Scientist: What surface does this nanobody cover on its target, an N-acetyltransferase domain-containing protein? Here are the sequences, numbered sequentially rather than by an antibody scheme.

Target: MLNKIVPYEENYHDNLIDIWYKAVCHTHTFLTDEDIEFYHQMLQNGALNEVEIWLELNENKEPTGFIGLDGAKIEMLFVDPKYHGRGIGSRLIKHAEKLKGSNLQVDVNEQNDGAYTFYKRFGFVQIGRSELDSSGRPFPLLHLVIKS

Starting nanobody: DVQLVESGGGLVNPGGSLRLSCAASGRTFSIRLSGWFRQAPGKEREFVVAIFRKGGTFDAVSLEGRFTISRDNAKNTVYLQINSLRPEDTAVYYCASMKRLPGLSENMIEYGFYWGQGTLVTVSS

Predicted complex (target, then binder):
Amino acid sequence: MLNKIVPYEENYHDNLIDIWYKAVCHTHTFLTDEDIEFYHQMLQNGALNEVEIWLELNENKEPTGFIGLDGAKIEMLFVDPKYHGRGIGSRLIKHAEKLKGSNLQVDVNEQNDGAYTFYKRFGFVQIGRSELDSSGRPFPLLHLVIKS
Amino acid sequence: DVQLVESGGGLVNPGGSLRLSCAASGRTFSIRLSGWFRQAPGKEREFVVAIFRKGGTFDAVSLEGRFTISRDNAKNTVYLQINSLRPEDTAVYYCASMKRLPGLSENMIEYGFYWGQGTLVTVSS
């Protein structure tokens, strides 16, 4: 492969924070500016150590996207907006599937048709739905698992 | 599904120290971040310090390292050690927790904090 998926190392920390920030600001309909800045501070101060991270490097060894896993659950998937439409997200999920097998899971907001369509096309199927999010707010979650 | 109960507040002299406790019950295994906020009279609630599930910590820079968080996992309890207390530290201190880090996934909407009832710290002037 011309691009390479590698495990996280500390030297990538700032690059991944920048990818996260750009991605969230690009799609910021989910968070207020205040929330974005609090979570930016969290990531700067160690949040990336809370999940298992794999990232894709381009030909120049620059990070272009990353996936964060907690066991078999996808907790993070961010692609630098500059590199959208190049299959980076799909390759990161495929790598996670090789690592975790048929138990790979993700939650998506029911209102996010784009994300649901993306995971469905990859081969995820809905196994459940929660009417309230994990904080009790009326933002339903769809629970997806990869079809094996 | 997570309940938080603070204790340890009270009246202290300037320069003194105080340790606050936050006991968590319910589905505590899913907590990813625990922390402390405070609200002085007439002011907005402000962030003080937090600890990640795996042990990393971060604090508000303006507090100059006088506030230290620690955790006892066996007791599901988080502590706030406050040193070199000043009258401006007078506030209600709130324990807070999050089960997920919603800013870490662009396909997730914002999650809020679970909050305790608060415990009053008064530093005599």

Colleague: It covers a helical stretch bearing the target's Phe38, Tyr39 and Met42, and neighbouring strands with acidic Asp70, Glu75 and Asp107. Every structure and outcome here is computed, with no binding measurements behind it.

Scientist: Should I expect Arg32→Gly/Ser105→Tyr to boost binding?

Colleague: No, expect a decline. In CDR1, glycine gives up arginine's salt bridges to the target's Asp70 and Glu75. CDR3's Tyr105 reaches the target's Ala115 and Phe118, where serine had no steady contact, but other CDR3 contacts go. The lost charge pairing may outweigh the new packing.

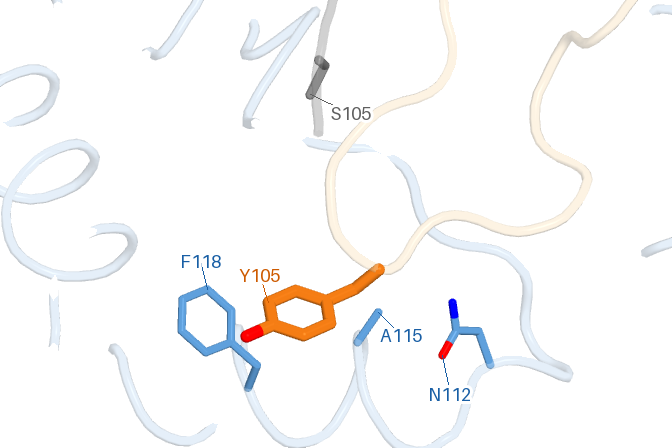
Ser105→Tyr overlaid near Asn112, Ala115 and Phe118, with the old side chain gray, the new orange and target residues blue. These views use one predicted model apiece and draw its polar contacts as dashes; only those that persist from model to model count as bonds in the text.

Scientist: Would you expect Ser105→Arg/Asn107→Leu/Ile109→Pro/Phe113→Met, all in CDR3, to destabilise the complex?

Colleague: Yes, it is likely destabilised. Arg105 finds the target's Ala115 and Tyr119, and Leu107 its Leu31. However, position 109 leaves the target's Phe30 and Phe139, and position 113 leaves Phe38, apparently a poor trade.

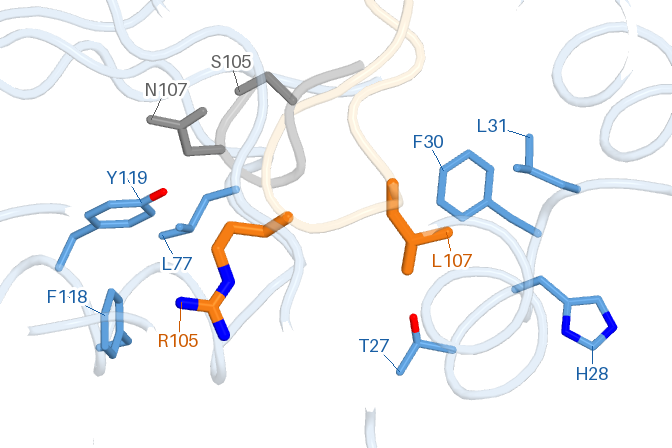
Asn107→Leu and Ser105→Arg overlaid near the target's Phe30, Leu31 and Tyr119.

Scientist: Relative to the baseline, is Arg53→Ser/Phe58→Gly/Glu106→Asp/Ile109→Leu a tighter or looser binder?

Colleague: Far looser, by prediction, with no reliable structure. In the baseline, CDR2's Arg53 pairs with the target's Asp70, and Phe58 lies across its Phe38, Gln41, Met42 and Asn45. Removing both side chains plausibly costs more than the conservative CDR3 substitutions.

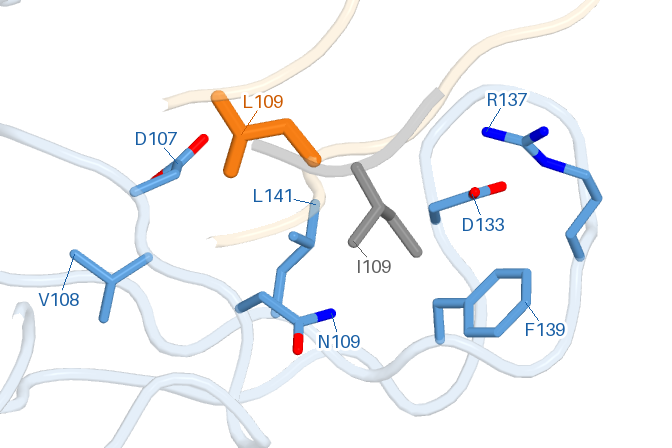
Ile109→Leu laid onto the baseline pose near the target's Arg137, Phe139 and Leu141.

Scientist: Should I expect Lys54→Arg/Leu104→Met to leave binding intact, or change it?

Colleague: Expect it to stay roughly intact. CDR2's Arg54 keeps lysine's contacts with the target's Glu50 and adds a hydrogen bond to Asn49's backbone, while CDR3's Met104 loses leucine's packing on the target's Met76. These may cancel out, and the baseline stands.

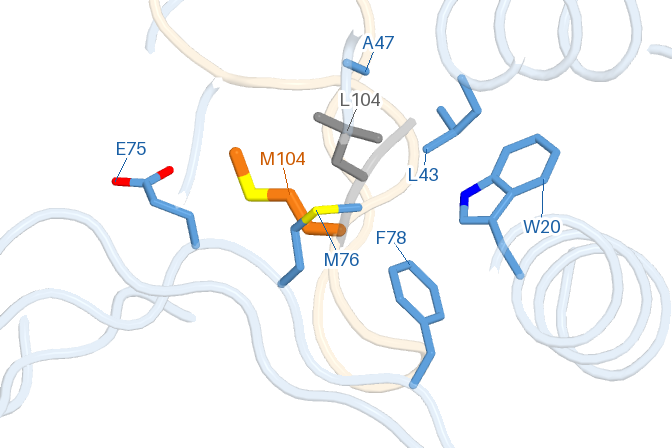
Leu104→Met near the target's Glu75, Met76 and Phe78.

Scientist: Tell me whether Leu101→Val/Tyr111→Ser in CDR3 affects binding.

Colleague: It seems to: predicted binding weakens. Shorter Val101 touches the target's Ala47 instead of Met42. Ser111 hydrogen-bonds to the target's Arg137 but surrenders tyrosine's packing on Asp133 and Ser134 and its backbone bond to Tyr39. Smaller side chains probably fill this surface less well.

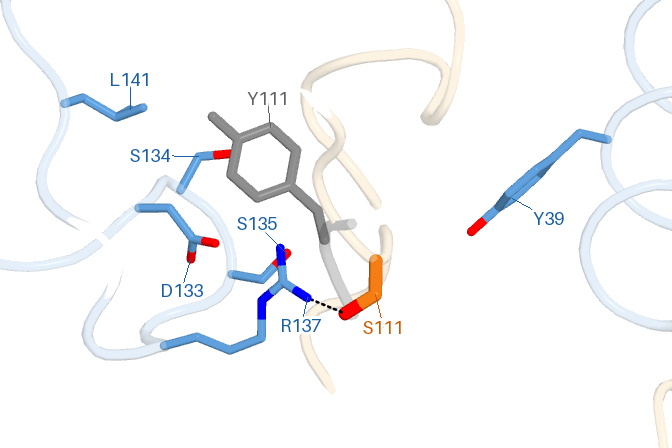
Tyr111→Ser near the target's Asp133, Ser134 and Arg137.

Scientist: Does Phe52→Ser/Gly55→Asp in CDR2 weaken or strengthen binding?

Colleague: It is predicted to weaken it greatly, leaving the pose uncertain. Phe52 covers the target's Met42, Asn45, Gly46, Ala47 and Glu50, a span small, polar serine can hardly match. Gly55 has no steady contact, but aspartate there might also be repelled by the acidic surface.

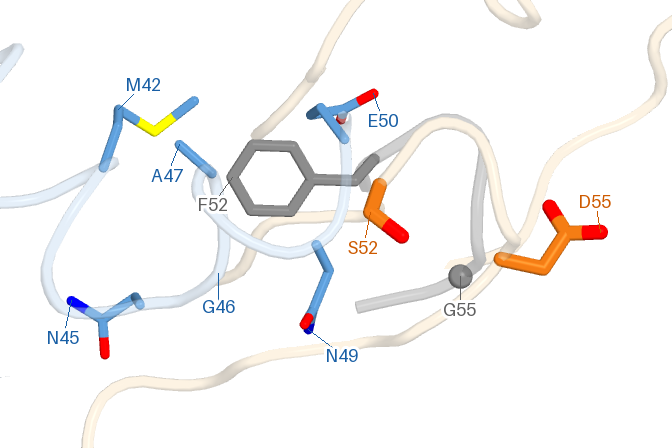
Phe52→Ser and Gly55→Asp near the target's Met42, Asn45 and Glu50.

Scientist: Should I expect a boost from Leu33→Ile/Phe52→Trp/Phe58→Arg/Glu110→Trp?

Colleague: No, expect a steep decline, with no trustworthy pose. The binder's Leu33 in CDR1 and Phe52 and Phe58 in CDR2 all rest on the target's Met42. Changing their shape, size and charge together may disrupt that cluster, though bulky Trp110 in CDR3 could contribute.

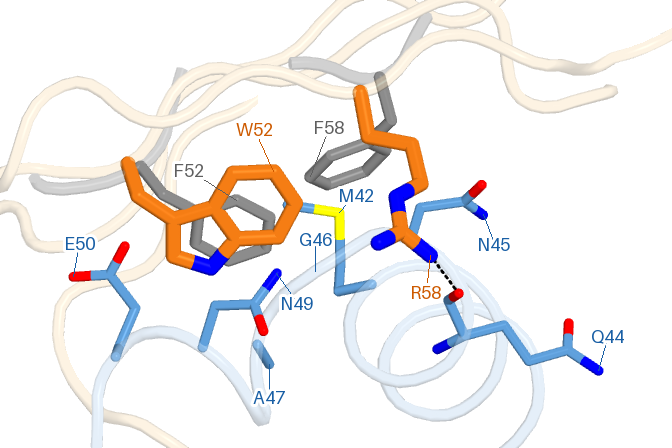
Phe52→Trp and Phe58→Arg near the target's Met42, Asn45 and Glu50.

Scientist: Would Lys54→Leu/Ser105→Ile destabilise the complex?

Colleague: No, stability likely stays about the same, and the baseline remains. Leu54 preserves the packing and backbone bond with the target's Glu50, suggesting positive charge is dispensable there. Ile105 gains the target's Phe78, while the binder's Met108 replaces Ile109 against the target's Phe30.

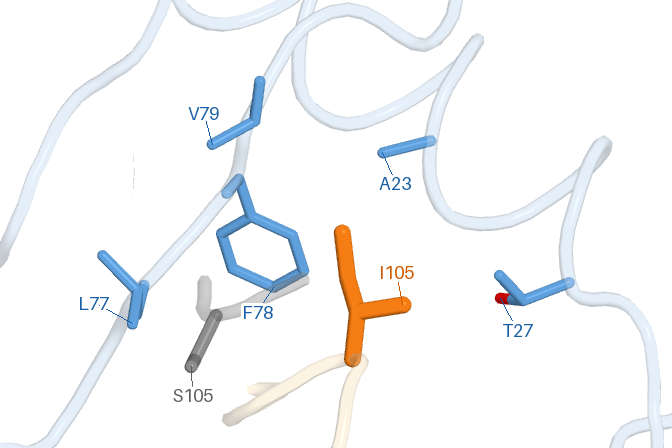
Ser105→Ile overlaid near the target's Thr27, Leu77 and Phe78.

Scientist: Is the Phe52→Leu/Glu110→Ala variant tighter or looser?

Colleague: Tighter, in the prediction, so it becomes the baseline. Leu52 keeps phenylalanine's partners except the target's Asn45, so a smaller hydrophobe seems sufficient. Ala110 drops glutamate's contacts with the target's Leu31 and Arg137. Shedding negative charge near an acidic surface might help, but the contacts alone don't explain the gain.

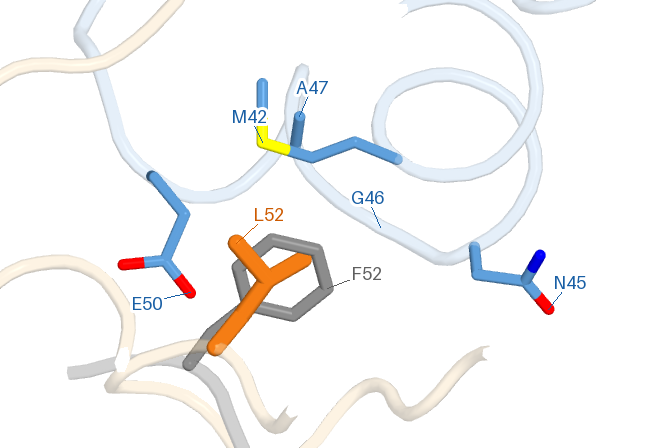
Phe52→Leu beside the target's Met42, Gly46, Ala47 and Glu50.

Scientist: Would Phe58→Asn/Tyr114→Ile leave binding intact?

Colleague: No, expect a large change for the worse. Asn58 hydrogen-bonds to the backbone of the target's Asn45 but abandons Phe38, Gln41 and Met42. CDR3's Ile114 only grazes the target's Ser134, where tyrosine packs. A polar bond seems poor compensation for broad aromatic cover.

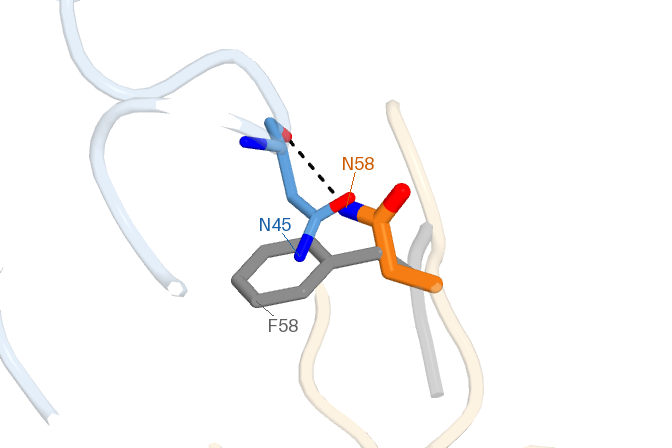
Phe58→Asn overlaid beside the target's Asn45.

Scientist: Tell me whether Phe58→Tyr/Arg100→Met affects binding.

Colleague: Modelled binding weakens. Tyr58 keeps most of the helix contacts but loses the target's Phe38. In CDR3, neutral Met100 escapes likely repulsion from the target's Lys73, yet forfeits salt bridges to Glu75 and Asp107. Either loss could be responsible.

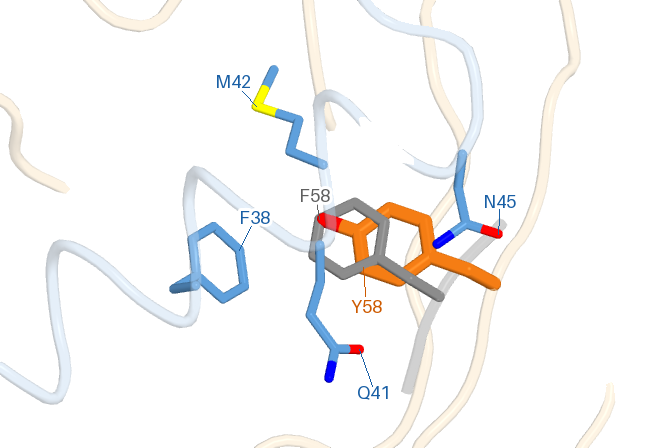
Phe58→Tyr beside the target's Phe38, Gln41, Met42 and Asn45.

Scientist: Does Pro102→Ser/Asn107→Pro in CDR3 weaken or strengthen binding?

Colleague: It is predicted to strengthen it, and both substitutions carry forward. The pose shifts: position 102 moves from the target's Tyr39 and Met42 to Glu75, and Pro107 packs on the target's Phe30, where asparagine had little contact with anything. The backbones of the binder's Leu101, Gly103 and Leu104 now hydrogen-bond to the target's Glu75, Tyr39 and Trp20, respectively. Proline restricts backbone shape, so relocating it may let the loop settle better.

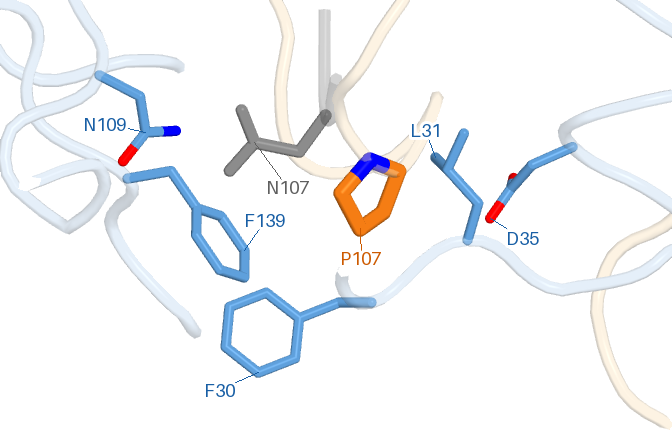
Asn107→Pro near the target's Phe30, Leu31 and Asp35.

Scientist: Should I expect Leu101→Val/Tyr111→Val/Phe113→Gln/Tyr114→His to boost binding?

Colleague: No, expect a decline. Val101 retains the target's Glu50 but loses Met76 and the Glu75 bond. Val111 and Gln113 release the target's Leu141 and Phe38, while position 114 has no steady partner either way. The pose moves, perhaps because CDR3 loses so much hydrophobic bulk.

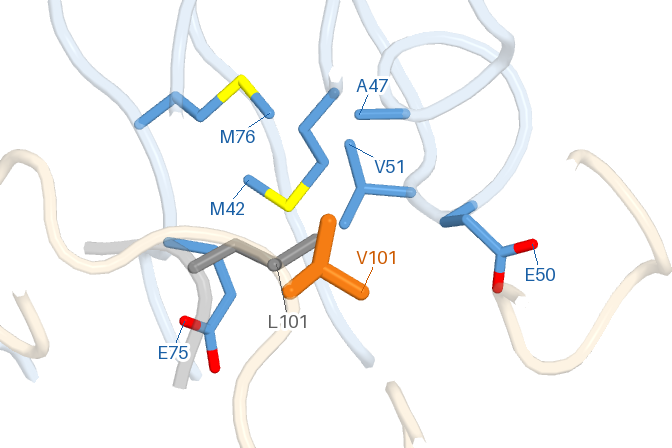
Leu101→Val near the target's Glu50, Glu75 and Met76.

Scientist: Would Arg53→Tyr/Phe58→Leu/Ser102→Tyr/Leu104→Phe destabilise the complex?

Colleague: Yes, likely severely, and no dependable pose emerges. The baseline's Arg53 now makes little contact, but Ser102 sits against the target's Glu75 and Leu104 among its Tyr39, Met76 and Phe78. Rings could crowd those sites, while Leu58 removes a ring from the helix. This step cannot separate the causes.

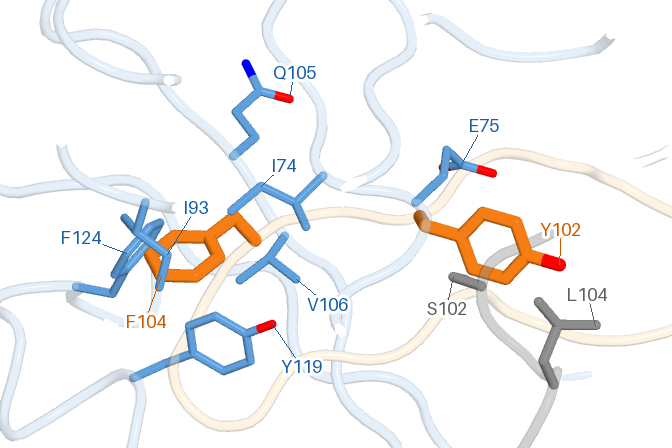
Leu104→Phe and Ser102→Tyr laid onto the baseline pose near the target's Ile74, Glu75 and Tyr119.

Scientist: Is Leu52→Phe/Gly112→Trp tighter or looser than the baseline?

Colleague: Looser, as modelled. Phe52 regains the target's Asn45, and CDR3's Trp112 packs on its Phe38, where glycine had no steady contact. These added contacts don't account for the decline.

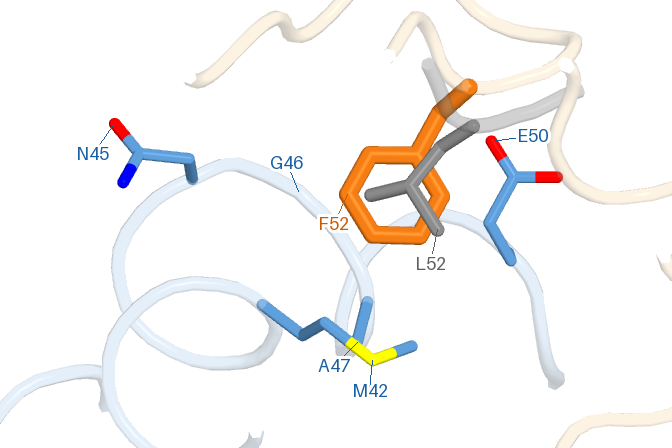
Leu52→Phe beside the target's Met42, Asn45 and Glu50.

Scientist: Should I expect Ile109→Asp/Tyr111→Phe to leave binding intact?

Colleague: Yes, expect it largely intact, so the baseline holds. Ile109 has no steady partner by now, and aspartate merely brushes the target's Arg137. Phe111 packs on the target's Leu141 as tyrosine does, suggesting the hydroxyl matters little.

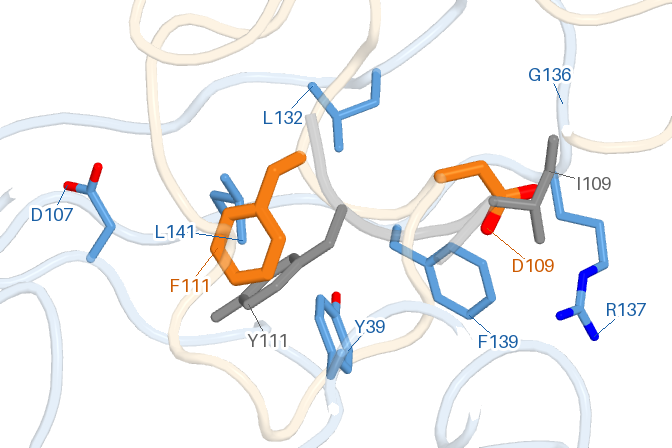
Tyr111→Phe and Ile109→Asp near the target's Arg137, Phe139 and Leu141.

Scientist: Tell me whether Met108→Ile/Ala110→Tyr in CDR3 affects binding.

Colleague: It seems to weaken predicted binding. Branched Ile108 touches the target's Asn109 instead of Glu34, Asp35 and Phe38. Tyr110 exchanges packing on the target's Phe139 for a backbone bond to Tyr39. The pose shifts and the binder's Gly103 and Leu104 lose their backbone bonds, so these shapes may unseat the loop.

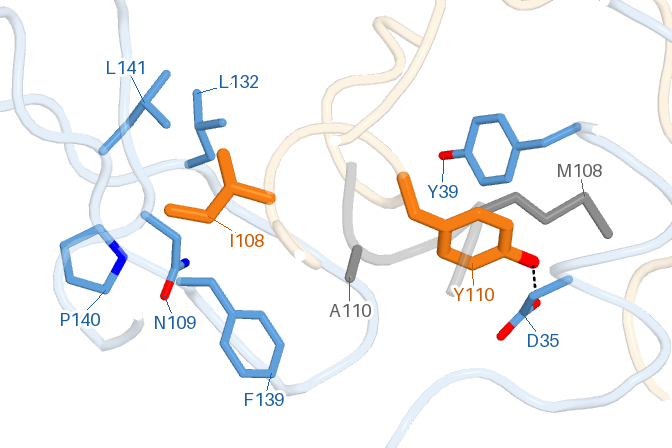
Met108→Ile and Ala110→Tyr overlaid near the target's Asp35, Tyr39 and Phe139.

Scientist: Does Arg100→Ser/Glu106→Gly/Tyr111→Phe/Gly112→Phe weaken or strengthen binding?

Colleague: The prediction is stronger binding, making this the new baseline. Arg100 has already lost its salt bridges, so serine probably costs little. Gly106 sheds a negative charge and keeps the backbone bond to the target's Tyr39. Phe111 extends from the target's Leu141 to Leu132 and Phe139, and Phe112 gains its Phe38. Broader hydrophobic packing plausibly helps, though no substitution earns the credit alone.

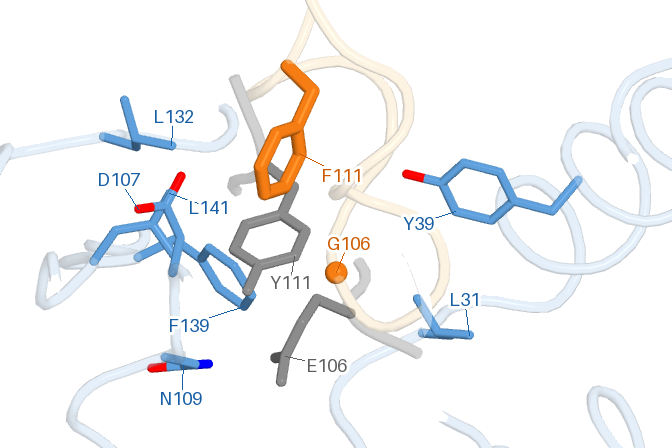
Tyr111→Phe and Glu106→Gly near the target's Tyr39, Leu132, Phe139 and Leu141.

Scientist: Which design comes out best overall?

Colleague: That one, with a confidently modelled interface and predicted binding far better than the start. It carries Phe52→Leu/Arg100→Ser/Pro102→Ser/Glu106→Gly/Asn107→Pro/Glu110→Ala/Tyr111→Phe/Gly112→Phe.

Final nanobody: DVQLVESGGGLVNPGGSLRLSCAASGRTFSIRLSGWFRQAPGKEREFVVAILRKGGTFDAVSLEGRFTISRDNAKNTVYLQINSLRPEDTAVYYCASMKSLSGLSGPMIAFFFYWGQGTLVTVSS

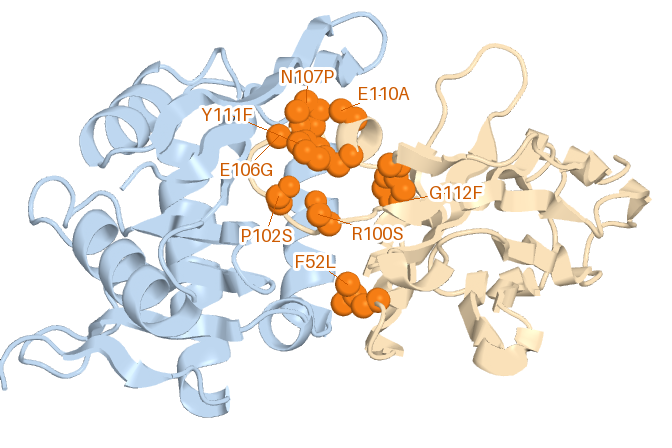
The final complex, target pale blue and binder pale orange, with side chains that differ from the start as orange spheres.

Scientist: So what does this target want from a binder?

Colleague: The predictions favor hydrophobic cover of its helix: the binder's Leu33, Leu52 and Phe58 around the target's Met42, and Phe47, Met98, Met108 and Phe112 around its Phe38. They favor Leu104 nestled among the target's Trp20, Tyr39, Met76 and Phe78, and an aromatic at 111 against its Leu132, Phe139 and Leu141. CDR3 does best with Ser102, Pro107 and backbone bonds to the target's Trp20, Asp35, Tyr39 and Glu75. Arg32 supplies a positive charge for the target's Asp70, while position 54 tolerates variety.

They disfavor replacing Phe58, shortening Leu101, putting small side chains at 52 or 111, and putting large aromatics at 110. Each of those comes with other substitutions, so the blame remains an inference.